Side-chain swaps in a minibinder against an oxidoreductase dimerisation domain protein

The target is a pyridine nucleotide-disulphide oxidoreductase dimerisation domain-containing protein. Its site is a set of strands bearing several nonpolar side chains, bordered by more polar loops and helices.

Target sequence: MIKVNDQLQTSQTNIYAAGDVTGLMPLETVAAKQGNIAALNMFENAGRTINYLEIPSAVFTSPEVASVGMTEKEYAEKYNVCLCRTISFEHVEKAAAIKDRSGLIRMVLDPKTMEVIGVHIIGPMAADIITAATYAIKNKMTVYDIRDTVHVFPTLSEVIKKAAQSFDQSPDDMACCVE

The 70-residue starting binder: MEEIDLPKGLKAILYDDGSYDVVFEDPENYKNVEEMEDAYSDMLDVLEEKLKDNPEGQRRIRIIRRVLGR

A model of the two together, with the target as the first chain:
Amino acid sequence: MIKVNDQLQTSQTNIYAAGDVTGLMPLETVAAKQGNIAALNMFENAGRTINYLEIPSAVFTSPEVASVGMTEKEYAEKYNVCLCRTISFEHVEKAAAIKDRSGLIRMVLDPKTMEVIGVHIIGPMAADIITAATYAIKNKMTVYDIRDTVHVFPTLSEVIKKAAQSFDQSPDDMACCVE
Amino acid sequence: MEEIDLPKGLKAILYDDGSYDVVFEDPENYKNVEEMEDAYSDMLDVLEEKLKDNPEGQRRIRIIRRVLGR
């Protein structure tokens, strides 16, 4: 594994690396983005970086698993606090309609800004749904921005709105690191 | 291909390439989110042993454990 910085430079600043040789997050889509960033920095000196909090991962099991951003455990380990909610697909109307309510979504917020910093899904179409969460994290959307966004109904992606709505309850009702 | 019966209404189908599917045989078995998470965690414990010599299987388990926090 070749060590690189956020601009994908090696220890020698005029040498760049991309893909699986870096060992950072070896997914096909990450490797393609790393290659584009390395090329832009090498040939245009663009100063572009990759923010690994914005890179989703997926496991194509049944149900699917998809994740973007920090987990509540990772956040709590780093900052000694967290704010998160986990809900099931049980109450997602589209999941009921397709008779596949076996799943979970966990949303992690920055407790000071209420920005979404992590979304983690086990469930039907998780890999497709996670892209909306990726945009939310990239653009530093708050849980309130998500609740204010019109979601198509009925869809599986409405689970993101359901997770955001679950924060309407008191912080004392939070399941993870607040307790 | 191997079928693995798991507690709490889960079954895993393990394929020769280290991939697997999870099947809810009775999706109404869980009273709450925590019970569902416990069932997934028990499944992962079994799969981790079954896939101990399969690096891709281990990588997938690590991702799922991170999602669960288990």
């Amino acid at each position: 594994m070749i060590k690189v910085n956020d601009q994908l430079q090696t220890s020698q600043t005029n040498i760049y690396a991309a893909g699986d040789v870096t060992g950072l997050m070896p997914l096909e889509t990450v490797a393609a983005k790393q290659g584009n960033i390395a090329a832009l920095n090498m040939f245009e000196n663009a100063g572009r970086t990759i923010n690994y909090l914005e890179i989703p991962s997926a496991v194509f099991t049944s149900p699917e698993v998809a994740s973007v951003g920090m987990t509540e455990k990772e956040y709590a380990e780093k900052y000694n606090v967290c704010l998160c909610r986990t809900i099931s697909f049980e109450h997602v109307e589209k999941a009921a309609a397709i008779k596949d309510r076996s799943g979970l979504i966990r949303m992690v917020l920055d407790p000071k800004t209420m920005e979404v910093i992590g979304v983690h899904i086990i469930g039907p179409m998780a890999a497709d749904i996670i892209t909306a969460a990726t945009y939310a994290i990239k653009n530093k959307m708050t849980v309130y921005d998500i609740r204010d966004t019109v979601h198509v109904f009925p869809t599986l992606s409405e689970v993101i709105k359901k997770a955001a709505q679950s924060f309407d309850q008191s912080p004392d009702d939070m399941a993870c690191c607040v307790e | 291909m191997e079928e693995i019966d798991l507690p709490k209404g889960l079954k895993a189908i393990l394929y020769d390439d280290g991939s697997y599917d999870v099947v809810f045989e009775d999706p109404e078995n869980y009273k709450n989110v925590e019970e569902m998470e416990d069932a997934y965690s028990d499944m992962l414990d079994v799969l981790e042993e079954k896939l101990k010599d399969n690096p891709e299987g281990q990588r997938r388990i690590r991702i799922i454990r991170r999602v669960l926090g288990r």

The binder meets the site mainly with two helices and its third strand. Each mutant is made from the best design so far, the parent sequence, and compared with it. All structures and outcomes here are computed predictions, plausible but untested by experiment.

Within the binder, the V33I swap does little to alter predicted affinity. Val33, in the first helix, rests against the target's Thr86, Ile87 and Ser88. Isoleucine keeps these neighbours and also reaches Glu179, to no evident benefit, so the parent sequence stays.

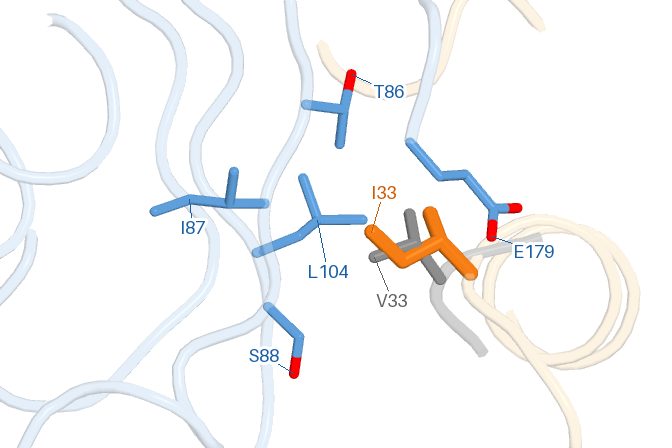
V33I beside target Thr86, Ile87, Ser88 and Glu179, with the old side chain gray, the new one orange and target residues blue. Only one of the repeated predictions is pictured each time, with dashes for its possible hydrogen bonds; the text goes by what most predictions agree on, which may be fewer bonds.

Honestly, the I63W and V67E mutant looks like a step backward in the predictions. In the second helix, Ile63 touches target Val59, while Val67 sits against target Val65, His120 and Ile122. The mutant cannot be placed reliably. Extra bulk or a charge on this largely nonpolar surface could be responsible.

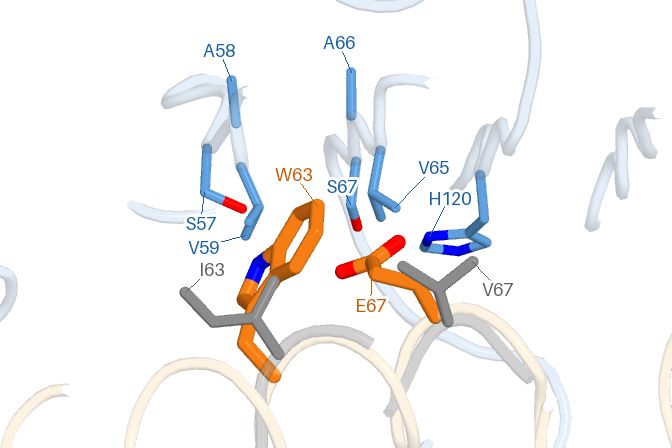
I63W and V67E laid onto the parent sequence's pose, near target Val59, Val65 and His120.

Next comes L68S, and the predicted outcome for binding is a decline. The binder's Leu68 leans on target Ile122 and hydrogen bonds through its backbone to target Arg106. The mutant's placement is uncertain, but serine could offer the same backbone bond, which points to the missing nonpolar side chain.

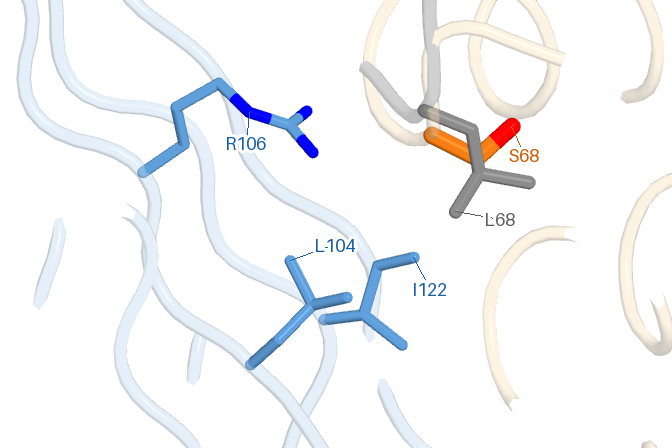
L68S near target Leu104, Arg106 and Ile122.

The I63Y swap increases the binder's predicted affinity. Where isoleucine touches only target Val59, tyrosine spreads across Ser57, Ala58, Val59 and Val65, and hydrogen bonds to Ser57 and the backbones of Ser57 and Ser67. A flat ring seems to cover these strands better, despite some contact lost at the binder's Phe24 and Val33. This becomes the parent sequence.

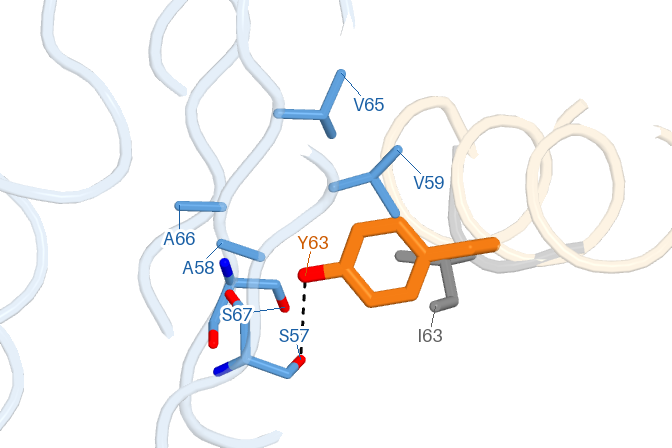
I63Y with target Ser57, Ala58, Val59, Val65 and Ser67.

The M36K and R59A mutant looks like an improvement, as modelled. The binder's Met36 simply rests on target Leu104. In a shifted pose, lysine keeps that contact, touches Ser102, and hydrogen bonds to Ser88 and the backbones of Arg101 and Gly103. Its amino group plausibly suits these oxygen atoms. Position 59 has no consistent contact either way, though it may contribute indirectly. Both swaps carry forward.

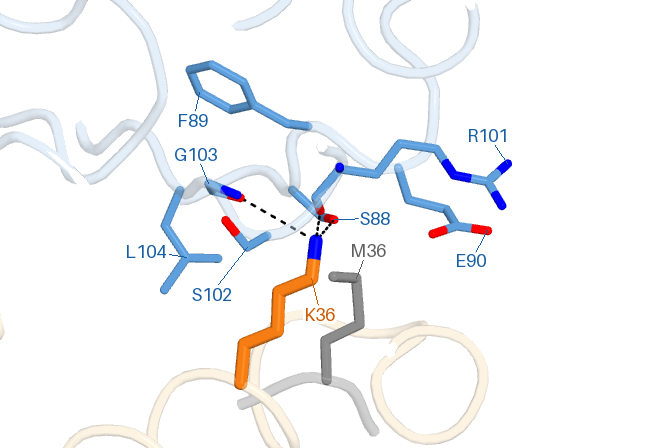
M36K among target Ser88, Arg101, Ser102, Gly103 and Leu104.

A swap is made to the binder, K36V, and computed binding declines. Valine still touches target Leu104 but makes none of lysine's hydrogen bonds, and the binder's Tyr40 loses its own contact with Leu104. Nonpolar contact alone appears to be a poor substitute, and lysine stays.

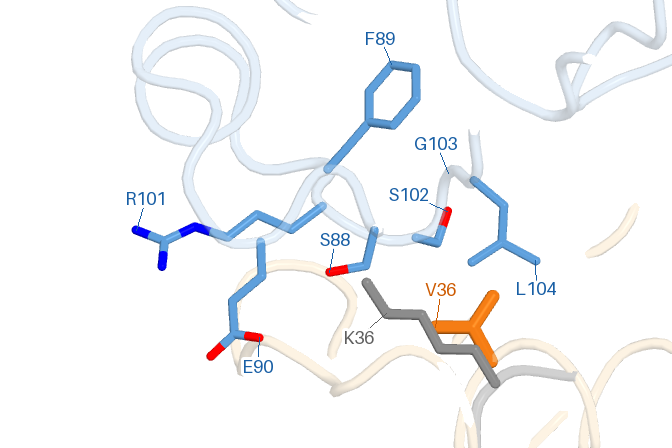
K36V near target Ser88, Arg101, Gly103 and Leu104.

Together, Y40S and Y63V sharply decrease predicted affinity. The binder's Tyr40 covers target Pro63, Leu104 and Ile122 and bonds to the backbone of Ser102, while its Tyr63 lies over the strands. With both rings gone, no dependable bound arrangement emerges. Lost coverage is the likely cause, though each swap's share is unknown.

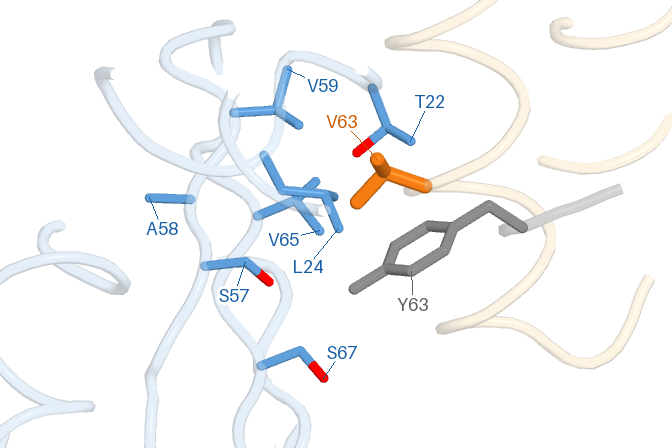
Y63V with target Ser57, Ala58, Val59 and Val65.

The I61K and Y63L mutant looks like a big step backward in the predictions, with no settled placement. Leucine lacks the ring and hydroxyl that Tyr63 presents around target Ser57. The binder's Ile61 has no regular target contact, but a charge there might disturb the fold, so either swap could matter.

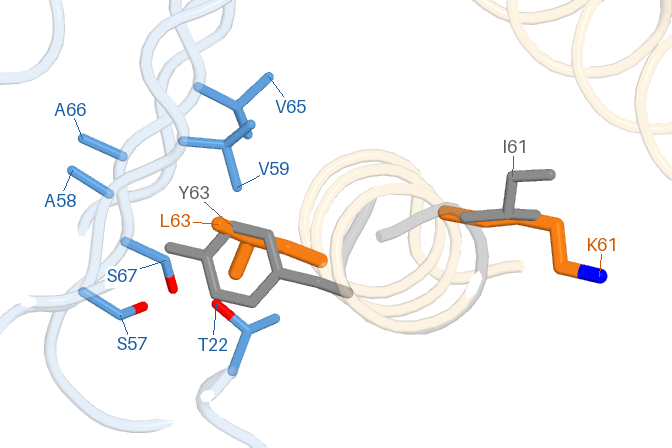
Y63L and I61K, shown with target Ser57, Val59, Val65 and Ser67.

V67E is now made alone, and the expected outcome for binding is a steep decline. The binder's Val67 nestles against target Val65, His120 and Ile122, whereas the glutamate version cannot be positioned with confidence. Burying a carboxylate there probably costs too much in lost hydration.

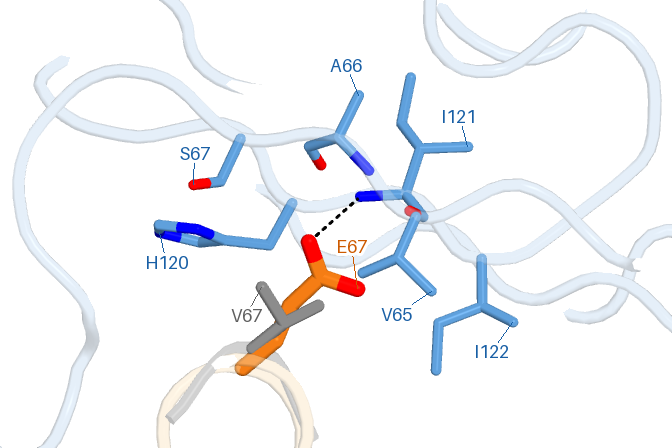
V67E facing target Val65, His120 and Ile122.

Within the binder, D21N with R66Q decreases modelled affinity. Arg66 forms a salt bridge with target Glu74, hydrogen bonds to Ser67 and the Gly69 backbone, and touches Thr71. Glutamine keeps only the Thr71 contact, and the pose shifts. On the binder's strand, Asn21 adds a bond to the backbone of target Ser62, apparently too little to compensate.

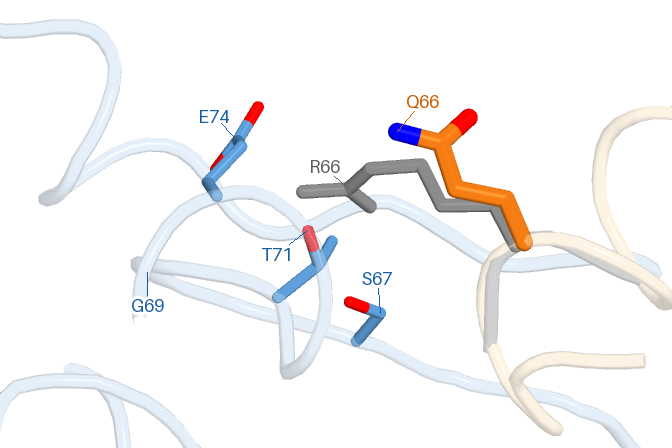
R66Q beside target Ser67, Gly69, Thr71 and Glu74.

Honestly, the V22L and Y63F mutant looks like a large predicted improvement. Leu22 keeps valine's backbone pairing with target Ser62. Phe63 gives up tyrosine's hydrogen bonds but extends its contact to target Ala66 and Ser67, suggesting that the ring matters more than the hydroxyl. The binder also shifts, bringing its Lys31 to target Ser88 and Glu90 and giving its Tyr40 another bond to target Ser102, while some other contacts lapse. Neither swap can take sole credit, and both enter the parent sequence.

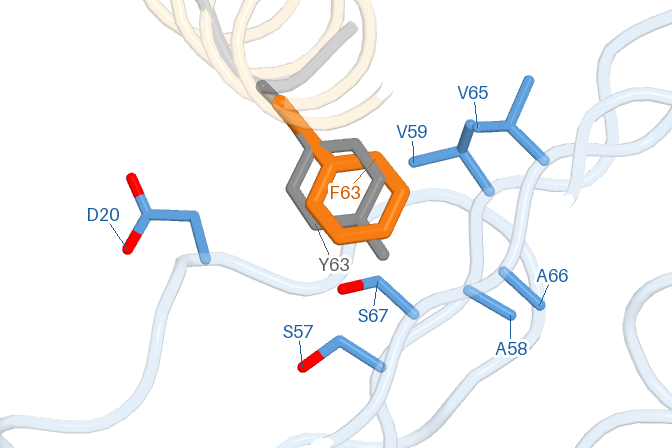
Y63F with target Ser57, Ala58, Val59, Val65, Ala66 and Ser67.

The binder next receives K36R and L68Q, and computed binding falls steeply. The mutant has no trustworthy placement, so contacts cannot settle why. Arginine's broad tip may not fit where lysine bonds to target Ser88 and Arg101, or glutamine may be too polar to replace Leu68.

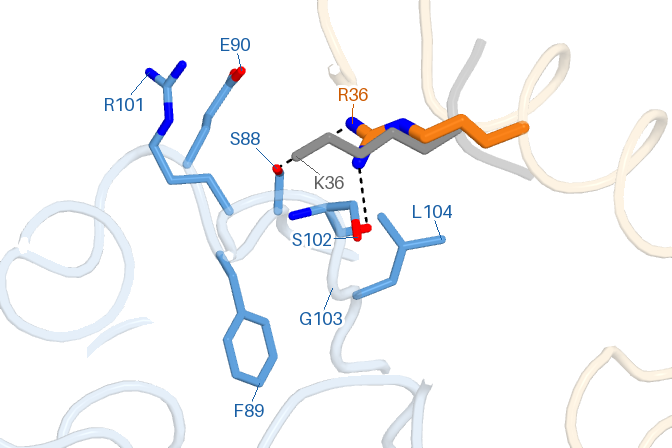
K36R near target Ser88, Arg101, Ser102 and Leu104.

The V33I and F63A swaps greatly decrease predicted affinity. Ile33 keeps valine's contacts and adds target Ser88, but Ala63 only grazes target Val59, leaving the rest of the ring's patch uncovered. Since V33I alone makes little difference in the starting binder, losing the ring is the likelier cause.

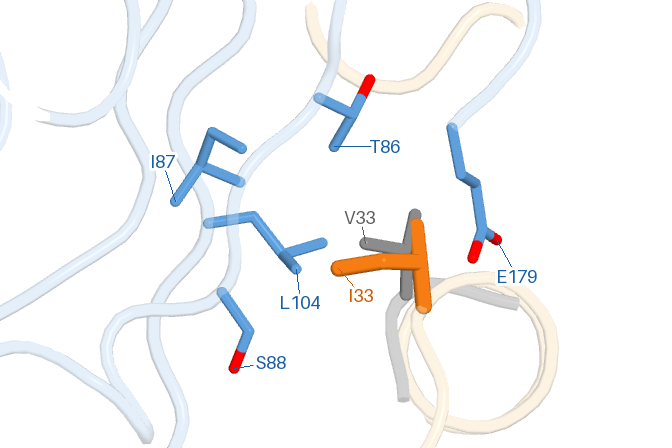
V33I beside target Thr86, Ile87, Ser88 and Leu104.

As modelled, the L22Y and K31Y mutant looks like a long step backward. Tyr22 preserves the backbone pairing and adds contact with target Pro63. In the binder's loop, Tyr31 loses lysine's backbone bond to target Ser88 and hardly reaches Glu90, and the binder's Tyr40 drops a bond to target Ser102. The loosened loop may be the cause, though bulk at position 22 cannot be excluded.

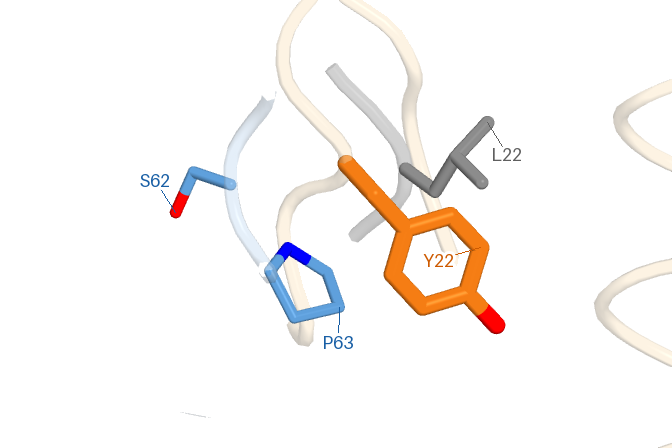
L22Y next to target Ser62 and Pro63.

With V33A and R66M, the predicted outcome for binding is a decline. Ala33 touches target Thr86 but no longer Ile87 or Leu104. Met66 retains contact with target Thr71, without arginine's salt bridge or hydrogen bonds. Either loss could account for the result.

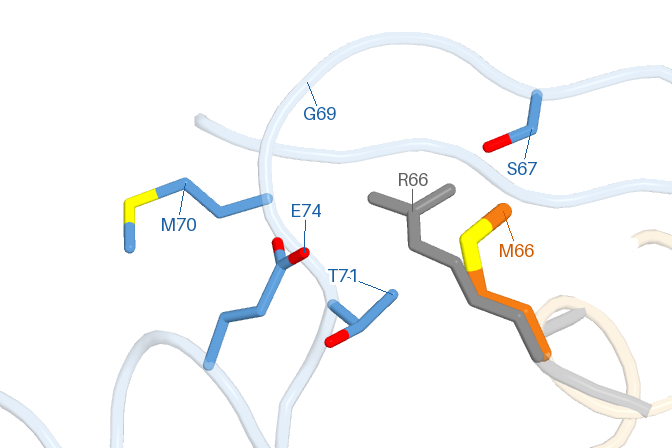
R66M beside target Ser67, Gly69, Thr71 and Glu74.

Within the binder, K36A greatly decreases expected affinity. Alanine keeps only the contact with target Leu104, giving up the bonds to Ser88 and Arg101, and the binder's Lys31 also disengages. Lys36 may therefore help hold the neighbouring loop against the target.

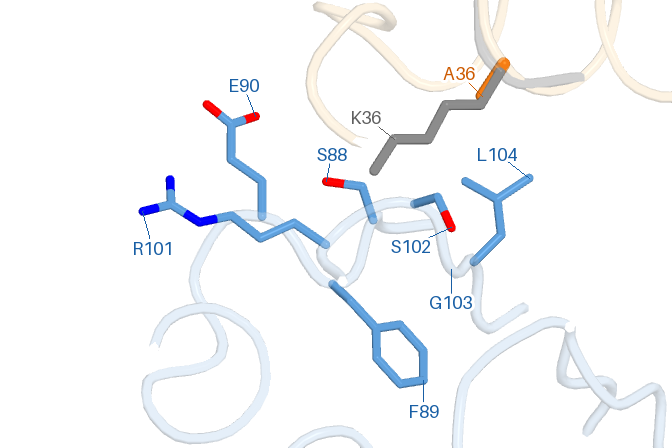
K36A among target Ser88, Glu90, Arg101 and Leu104.

The best design overall is the V22L and Y63F mutant. It differs from the start by V22L, M36K, R59A and I63F, and is predicted to bind far better, with a confidently modelled interface.

Final sequence: MEEIDLPKGLKAILYDDGSYDLVFEDPENYKNVEEKEDAYSDMLDVLEEKLKDNPEGQARIRFIRRVLGR

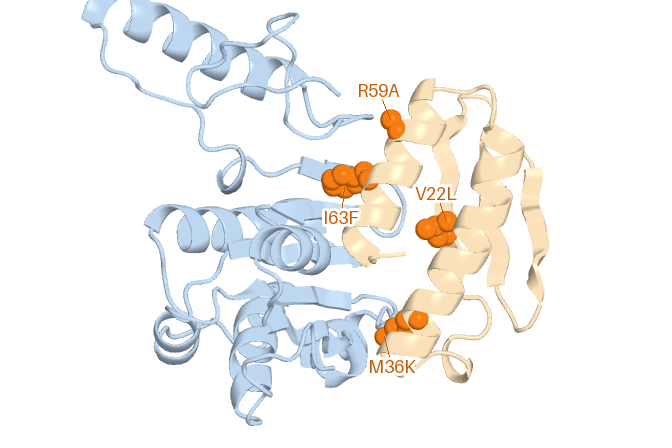
The final complex, with the target pale blue, the binder pale orange and side chains that differ from the start as orange spheres.

Against this target, the predictions favor a phenylalanine or tyrosine ring at binder position 63, lying across the strands around target Val59 and Val65, with phenylalanine in the best design. They favor lysine at 36, to bond with target Ser88 and the Arg101 backbone, and a compact nonpolar residue such as valine at 67. Leucine is preferred to serine at 68. Paired swaps give less direct support to tyrosine at 40, lysine at 31 and arginine at 66, opposite target Glu74. Position 22 pairs with the target through its backbone, and 33 accepts valine or isoleucine.

The predictions argue against shortening Lys36, removing the ring at 63 or placing a negative charge at 67. Similar chemistry is no guarantee either, since the double mutants carrying Trp63 and Arg36 are both predicted to bind worse.